# Study Questions: An Antibody on Ribose-5-phosphate Isomerase

## The two sequences and the site

Target, ribose-5-phosphate isomerase from an archaeon (possibly one domain of it): MEKEVSTIFLASDHAGFALKEKIKDYLILKGYTIFDFGPFKFNKDDDYSDYAFNVAEKVVKSKDCLGVLICGSAAGMCIAANKVSGARAIAAYDSCISKLAREYNNANILCLSSRFISEDKNKKILDAFLKARFSNAERHKRRINKIEVYEKKHG

Starting binder, an antibody Fv, heavy chain (HC) then light chain (LC): VH: QVQLQQSGAELVRAGSSVKMSCKASGYTFTRYDINWVKQRPGQGLEWIGYINPYYGTTSYNEKFKGKTTLTVDRSSSTAYMQLRSLTSEDAAVYFCARPFQPPWSSPGFDLGSWGQGTTLTVSS VL: DIQMTQTTSSLSASLGDRVTISCRASQDIDLRLNWYQQKPDGTVKLLIYYDNNLHSGVPSRFSGSGSGTDYSLTISNLEHEDIATYFCQQGRSSPYTFGGGTKLEIK

Computed backbone of the complex, before any changes:
Amino acid sequence: MEKEVSTIFLASDHAGFALKEKIKDYLILKGYTIFDFGPFKFNKDDDYSDYAFNVAEKVVKSKDCLGVLICGSAAGMCIAANKVSGARAIAAYDSCISKLAREYNNANILCLSSRFISEDKNKKILDAFLKARFSNAERHKRRINKIEVYEKKHG
Amino acid sequence: QVQLQQSGAELVRAGSSVKMSCKASGYTFTRYDINWVKQRPGQGLEWIGYINPYYGTTSYNEKFKGKTTLTVDRSSSTAYMQLRSLTSEDAAVYFCARPFQPPWSSPGFDLGSWGQGTTLTVSS
Amino acid sequence: DIQMTQTTSSLSASLGDRVTISCRASQDIDLRLNWYQQKPDGTVKLLIYYDNNLHSGVPSRFSGSGSGTDYSLTISNLEHEDIATYFCQQGRSSPYTFGGGTKLEIK
Repeated sequence: MEKEVSTIFLASDHAGFALKEKIKDYLILKGYTIFDFGPFKFNKDDDYSDYAFNVAEKVVKSKDCLGVLICGSAAGMCIAANKVSGARAIAAYDSCISKLAREYNNANILCLSSRFISEDKNKKILDAFLKARFSNAERHKRRINKIEVYEKKHG
Repeated sequence: QVQLQQSGAELVRAGSSVKMSCKASGYTFTRYDINWVKQRPGQGLEWIGYINPYYGTTSYNEKFKGKTTLTVDRSSSTAYMQLRSLTSEDAAVYFCARPFQPPWSSPGFDLGSWGQGTTLTVSS
Repeated sequence: DIQMTQTTSSLSASLGDRVTISCRASQDIDLRLNWYQQKPDGTVKLLIYYDNNLHSGVPSRFSGSGSGTDYSLTISNLEHEDIATYFCQQGRSSPYTFGGGTKLEIK
């Protein structure tokens, strides 16, 4: 039986900082274990890629965990996280996409937009991501394996 | 400016009890656990336990249950550790320490701020 | 209880050297590993949390790495102020045990 994910690795850049703090409180109330990798105070000069690499590397090394990254558009976090071998990040603007990314693509990192998506909608996107499970369908496993093989050859 | 100021050195007779303090400043006292750590001379560090200052709840290393009692006084932002039935094995430096993140943002063991230590000497 | 082993109890190195201190857990701790520095005067500081994250104010010459049961702290470009004892600590399960420490001296 596949176990429910209980651990979340969390980070943002300056644009996502205020939302990150609210998402952290929300996830704690929902009973998740949170590892927050920063920032711990606002820093307008920080670089989103540093946070994305840090979280993505921990996600791919850890068991029973998912990553949540927050920046202005979510695009930068998603691009950077996907450079880490084994990371499967998705920038999601609605809950249907975030659910399907888990179910079909075994996405392990969700990227949220603080600039374009409200706090309440981001919470719905997040809930859908966390509640969904990878389907384990053979066609989805095959397609994911092609990505993993490519990463090994070019990593 | 997180500071943990510990009480001064203690010289106490074997068989008796001692209570040492850890006064916190520079942050909201009730938001962070206070951990206690033992270091015997020339030896490593031993985690004793923590207390949640908001709820008063404790978690102890089993080795120290019965030996130690952790308490807080919220009005003075002070944590206390009492050691009972002292023996020569209790002679050590005792540190209080606070994680740099709140306990519900997991886990309360990444101890970012440490007190200066309280030296306990046990006389026969 | 999870036992933390630092097999090297003391190390001697020269200024500017690169040293690596090892720490092994008795079971998988899933990156939940911290490093602490204790100066000769007894003061203790957090260096690294959750395997490889530098705590605020820690110089970048310190780095952590590892996975599963095997972890290490690397100090590059060794400076005189790095004379200290280094402890690892696991945060996977209570009691949150420390390694025995590795004392670093500059020759």

Residues marked HC or LC belong to the binder; all others belong to the target. Numbering runs sequentially along each chain. All structures here are modelled, and each effect on binding is computed from them, not measured.

The site pairs a greasy patch (Phe9, Ile28, Phe35, Phe37, Phe40) with a polar, positively charged rim (Asn54, Lys58, Lys61, Ser62, Lys63). In the starting model, CDR-H3 and the LC share the patch, while CDR-L1 and CDR-L2 reach the rim. "The template" is the best design so far, and a variant replaces it only if it is predicted to bind better.

## CDR-H3 and CDR-L2 over the patch

Q: One variant combines HC Pro102Ile in CDR-H3 with LC Tyr50Met in CDR-L2. Pro102 has no steady target contact; Tyr50 packs against Phe9, Phe35, Phe37 and Lys58. Does this pair of swaps reduce the binder's predicted affinity?

A: No, predicted affinity seems to increase, and by a large margin. Met50 still covers the three phenylalanines but gives up Lys58, while Ile102 only grazes Ile28. Methionine's flexible, greasy side chain probably suits the patch, though the contacts don't explain so large a gain, and the swaps aren't separated. Both enter the template.

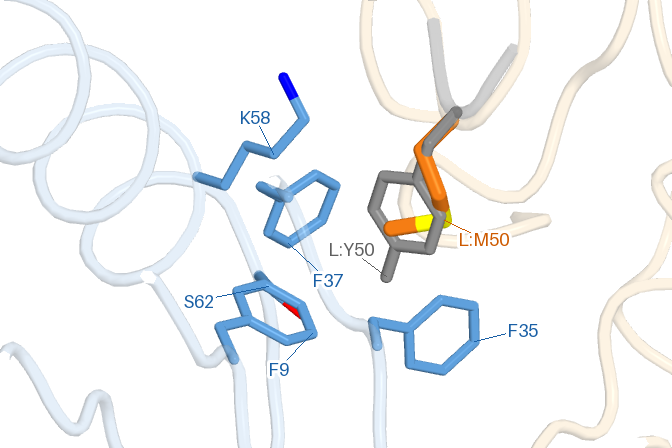
LC Tyr50Met near Phe9, Phe35, Phe37, Lys58 and Ser62, with the old side chain gray, the new one orange and target residues blue. Each close-up shows one of several predicted models, with close polar atoms joined by dashes; a bond that most other predictions lack is treated as absent in the text.

Q: The next variant carries HC Ser105Thr and HC Ser106Thr, both in CDR-H3. Ser105 packs on Ile28; Ser106 lightly brushes Thr33, Ile34 and Phe35. Determine whether predicted binding rises.

A: No, it is predicted to stay flat. Thr105 adds packing on Thr33 and a side-chain hydrogen bond to the backbone of Ile34, yet these bring no visible benefit. Thr106 remains at the margin. The contacts don't say why the additions count for so little. The template keeps both serines.

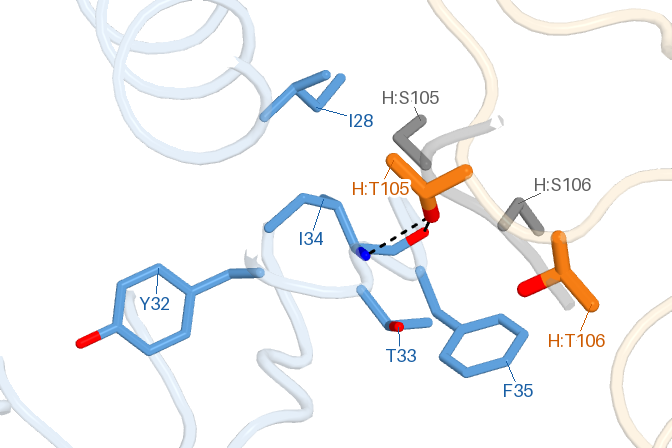
HC Ser105Thr and Ser106Thr near Ile28, Tyr32, Thr33, Ile34 and Phe35.

## CDR-L1 and its neighbor in CDR-L2

Q: Here LC Arg32Ser in CDR-L1 joins LC Asp51Asn in CDR-L2. Arg32 packs on Phe35; Asp51 makes only slight contact with Lys61. If you have time, could you check whether this variant is predicted to be a stronger partner for the target than the template?

A: No, a much weaker one is predicted. The model places neither new side chain dependably, so no new contacts can be read. Serine is probably too short to replace arginine's cover over Phe35, but the paired swap leaves the blame unassigned. The template stays as it is.

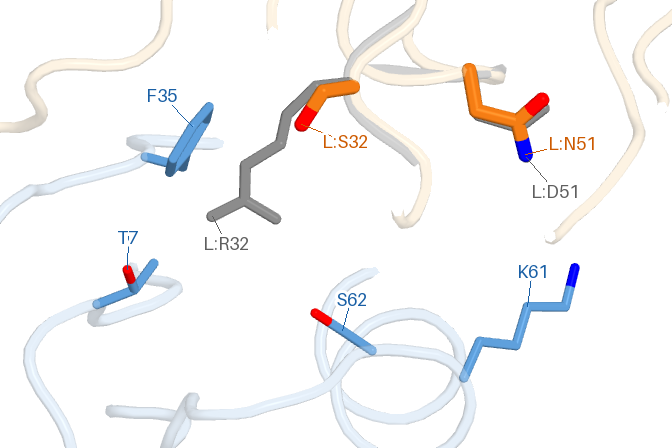
LC Arg32Ser and Asp51Asn, laid onto the earlier design's pose, near Thr7, Phe35, Lys61 and Ser62.

Q: Now LC Arg32Lys stands alone, replacing the arginine that packs on Phe35. Would you kindly say whether it looks like a gain or a loss for predicted binding?

A: Seemingly a loss. Lys32 still packs on Phe35 and keeps the positive charge, so neither feature seems to be enough. What lysine lacks is arginine's broad, flat end group, a likely reason for the drop. Arg32 remains.

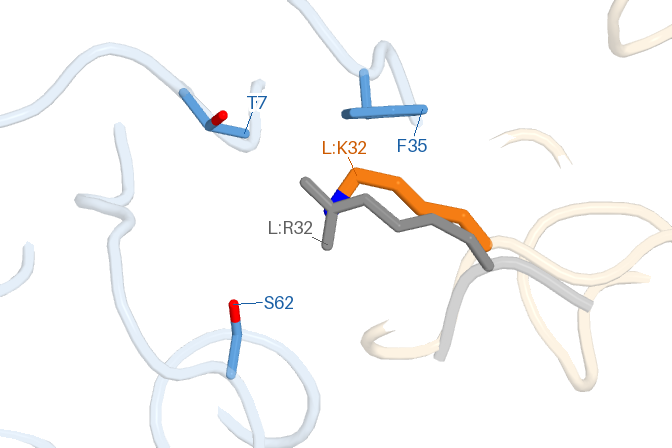
LC Arg32Lys near Thr7, Phe35 and Ser62.

## CDR-H3 and CDR-H2

Q: HC Ser105Gly removes the side chain that packs on Ile28. Could you describe how this variant is predicted to fare against the template?

A: It fares about equally. Gly105 has no steady target contact, which suggests that the serine's packing on Ile28 contributes little in this template. Serine stays.

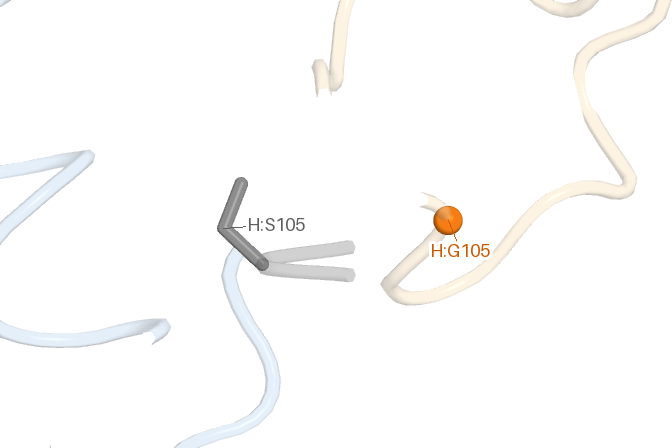
HC Ser105Gly, with the old binder laid onto the new pose; no target residue is close enough to be drawn.

Q: HC Tyr55Lys in CDR-H2 is combined with HC Pro103His in CDR-H3. Neither old residue has a steady target contact. Does this variant lose predicted affinity?

A: No, it is predicted to gain affinity. Lys55 still has no steady contact, but His103 packs on Phe35 and its side chain hydrogen-bonds to the backbone of Ile34. A ring that is both aromatic and polar plausibly suits this spot, although the pairing prevents firm credit. Both swaps join the template.

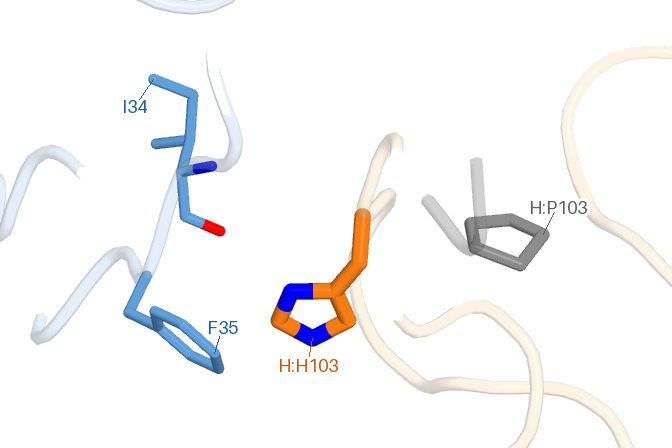
HC Pro103His near Ile34 and Phe35.

## The aromatic patch and the lysine rim

Q: HC Phe100Leu in CDR-H3 comes with LC Leu31Glu in CDR-L1. Phe100 packs on Phe40, and Leu31 lies against Lys58 and Lys61. Does this pair reduce the binder's predicted affinity?

A: Yes, predicted affinity seems to decrease sharply. Neither new residue is placed with confidence. Glutamate should attract lysines, so simple charge doesn't account for the loss; giving up an aromatic ring opposite Phe40 may contribute. The swaps can't be told apart, and the template is unchanged.

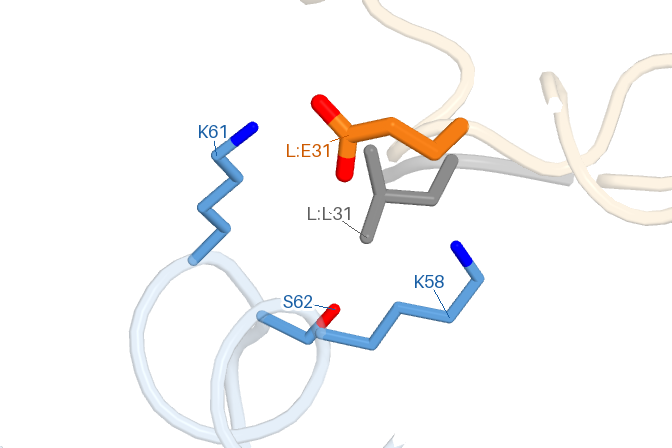
LC Leu31Glu near Lys58, Lys61 and Ser62.

Q: HC His103Tyr in CDR-H3 is joined by LC Tyr49Val in the framework. His103 packs on Phe35 and bonds to the backbone of Ile34; Tyr49 packs on Phe37 and Phe40. Determine whether predicted binding rises.

A: No, it is predicted to fall. Tyr103 only skims Ile34, and Val49 has no steady contact. Valine is smaller and has no ring to set against the phenylalanines, a likely part of the cost, but the share of each swap is unknown. Neither is kept.

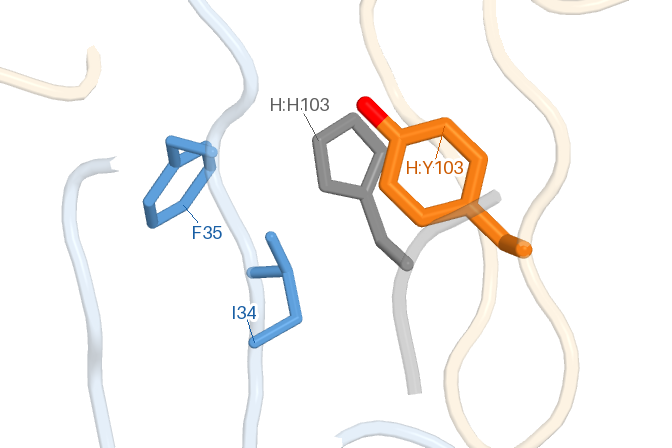
HC His103Tyr near Ile34 and Phe35.

Q: LC Asn52Tyr replaces a CDR-L2 residue that hydrogen-bonds to Lys58. If you have time, could you check whether the model makes this variant a stronger partner than the template?

A: No, a much weaker one is predicted. Tyr52 has no reliable placement. Tyrosine is far bulkier than asparagine, so crowding beside Lys58 is a reasonable guess. Asn52 stays.

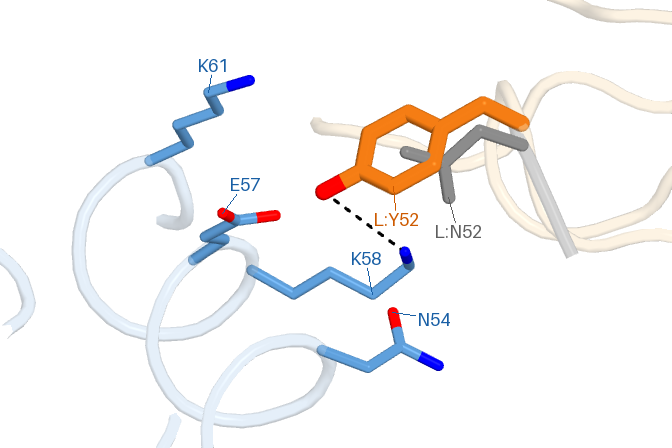
LC Asn52Tyr near Asn54, Glu57, Lys58 and Lys61.

## The middle of CDR-H3

Q: HC Trp104Gly strips away a large side chain that merely grazes Ile28. Would you kindly say whether this looks like a gain or a loss for predicted binding?

A: Seemingly a gain. Gly104 itself makes only faint contact with Ile28 and Tyr32, but its neighbors do more. HC His103 and HC Ser105 form backbone-to-backbone hydrogen bonds with Ile34 and Tyr32, and the Ser105 side chain bonds to the backbone of Gly31. On the LC side, Asp51 and Gly66 lose their links to Lys61. Glycine's small size probably lets the loop settle closer. It enters the template.

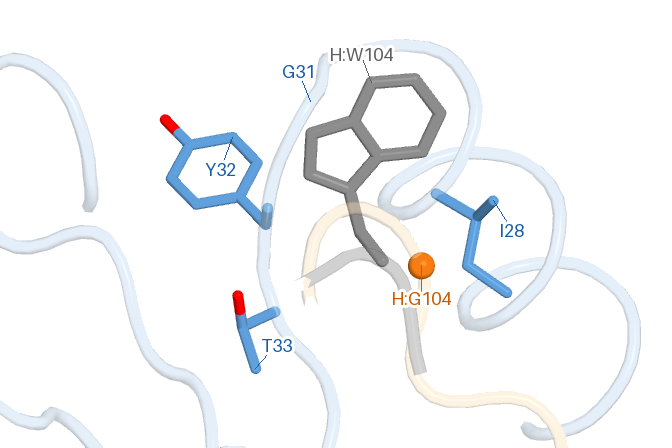
HC Trp104Gly near Ile28, Gly31, Tyr32 and Thr33.

## CDR-L1 and the framework edge

Q: LC Asp30His changes a CDR-L1 residue that packs on and hydrogen-bonds to Ser62, and also bonds to the backbone of Lys63. Could you describe how this variant is predicted to fare?

A: It fares about equally. His30 bonds to the backbone of Ser62. LC Arg32 and LC Arg92 gain salt bridges with Asp64, while LC Asp28 loses its own with Lys63. These exchanges may roughly cancel out. Asp30 remains in the template.

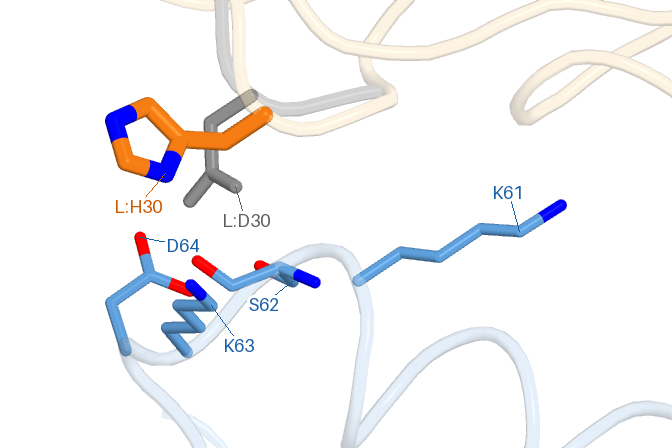
LC Asp30His near Lys61, Ser62, Lys63 and Asp64.

Q: LC Leu31Met in CDR-L1 is paired with LC Tyr49Gln in the framework. Leu31 packs on Lys58 and Lys61; Tyr49 packs on Phe37 and Phe40. Does this variant lose predicted affinity?

A: Yes, a large loss is predicted. Met31 actually touches more, adding Phe9 and Ser62, whereas Gln49 has no steady contact. HC Ser105 also loses its bonds to Gly31 and Tyr32. Polar, ringless glutamine is a poor match for phenylalanines, which may explain part of the drop, but the pair isn't separated. The template holds.

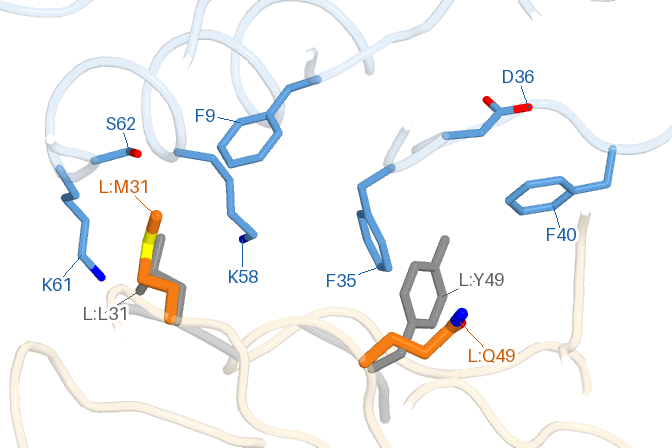
LC Leu31Met and Tyr49Gln near Phe9, Phe35, Asp36, Phe40, Lys58, Lys61 and Ser62.

## CDR-H3 with the LC loops

Q: HC His103Gln meets LC Asn52Asp. His103 packs on Phe35 and bonds to the backbone of Ile34; Asn52 hydrogen-bonds to Lys58. Does this pair reduce the binder's predicted affinity?

A: Yes, predicted affinity seems to decrease. Asp52 gains a salt bridge with Lys58, but Gln103 just touches Ile28, and HC Ser105 loses its bonds to Gly31 and Tyr32. Glutamine has no aromatic ring to offer Phe35, a plausible cause, though the swaps remain entangled. Neither is kept.

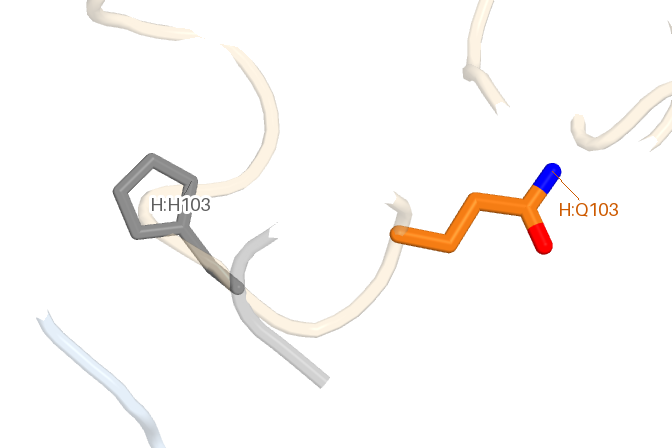
HC His103Gln, with the old binder laid onto the new pose; no target residue is close enough to be drawn.

Q: LC Arg32Leu replaces the CDR-L1 arginine, which now packs on Phe35 and hydrogen-bonds to Ser62. Determine whether predicted binding rises.

A: No, it is predicted to fall. Leu32 still packs on Phe35, but its greasy side chain can't hydrogen-bond to Ser62, a likely reason for the drop. Arg32 stays.

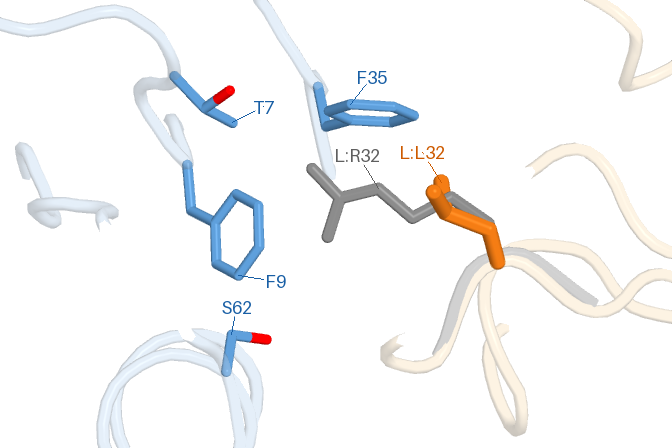
LC Arg32Leu near Thr7, Phe9, Phe35 and Ser62.

Q: HC Phe100Asn and HC Phe109Tyr both alter CDR-H3. Phe100 packs on Phe40, and Phe109 on Phe35. If you have time, could you check whether this variant is predicted to be a stronger partner than the template?

A: No, a much weaker one is predicted. Tyr109 still packs on Phe35, but Asn100 hardly meets Phe40, and HC His103 loses its contacts with Ile34 and Phe35. Small, polar asparagine is a weak substitute for an aromatic ring, though the paired swap keeps this tentative. Both phenylalanines stay.

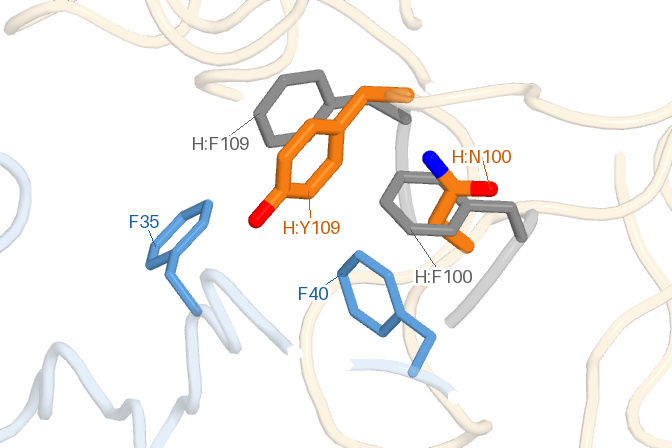
HC Phe109Tyr and Phe100Asn near Phe35 and Phe40.

## What this target wants from a binder

The best design overall is the template carrying HC Tyr55Lys, Pro102Ile, Pro103His and Trp104Gly with LC Tyr50Met: VH: QVQLQQSGAELVRAGSSVKMSCKASGYTFTRYDINWVKQRPGQGLEWIGYINPYKGTTSYNEKFKGKTTLTVDRSSSTAYMQLRSLTSEDAAVYFCARPFQIHGSSPGFDLGSWGQGTTLTVSS VL: DIQMTQTTSSLSASLGDRVTISCRASQDIDLRLNWYQQKPDGTVKLLIYMDNNLHSGVPSRFSGSGSGTDYSLTISNLEHEDIATYFCQQGRSSPYTFGGGTKLEIK

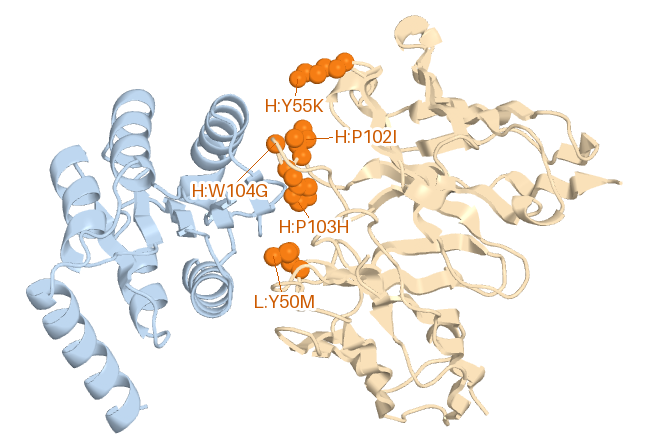
The whole final complex, target pale blue and binder pale orange, with side chains that differ from the start as orange spheres.

The predictions favor greasy or aromatic side chains over the phenylalanine patch: HC Phe100 and LC Tyr49 at Phe40, HC Phe109 at Phe35, and LC Met50 across Phe9, Phe35 and Phe37. Replacing Phe100 or Tyr49 always coincides with a predicted loss, but always alongside another swap, so their individual weight is unsettled.

The clearest lesson is LC Arg32. Lysine and leucine each do worse there alone, so the position seems to want arginine's combination of flat packing and polar reach. HC position 103 appears to favor histidine, with the same caution about paired swaps. Beside it, small Gly104 is preferred to bulky tryptophan.

Along the rim, LC Asn52 suits Lys58, and bulky tyrosine is best avoided there. LC Asp28 and Asp30 offer polar partners to Ser62 and Lys63, yet histidine at position 30 does about as well, so that aspartate isn't indispensable. More contacts alone don't guarantee better predicted binding.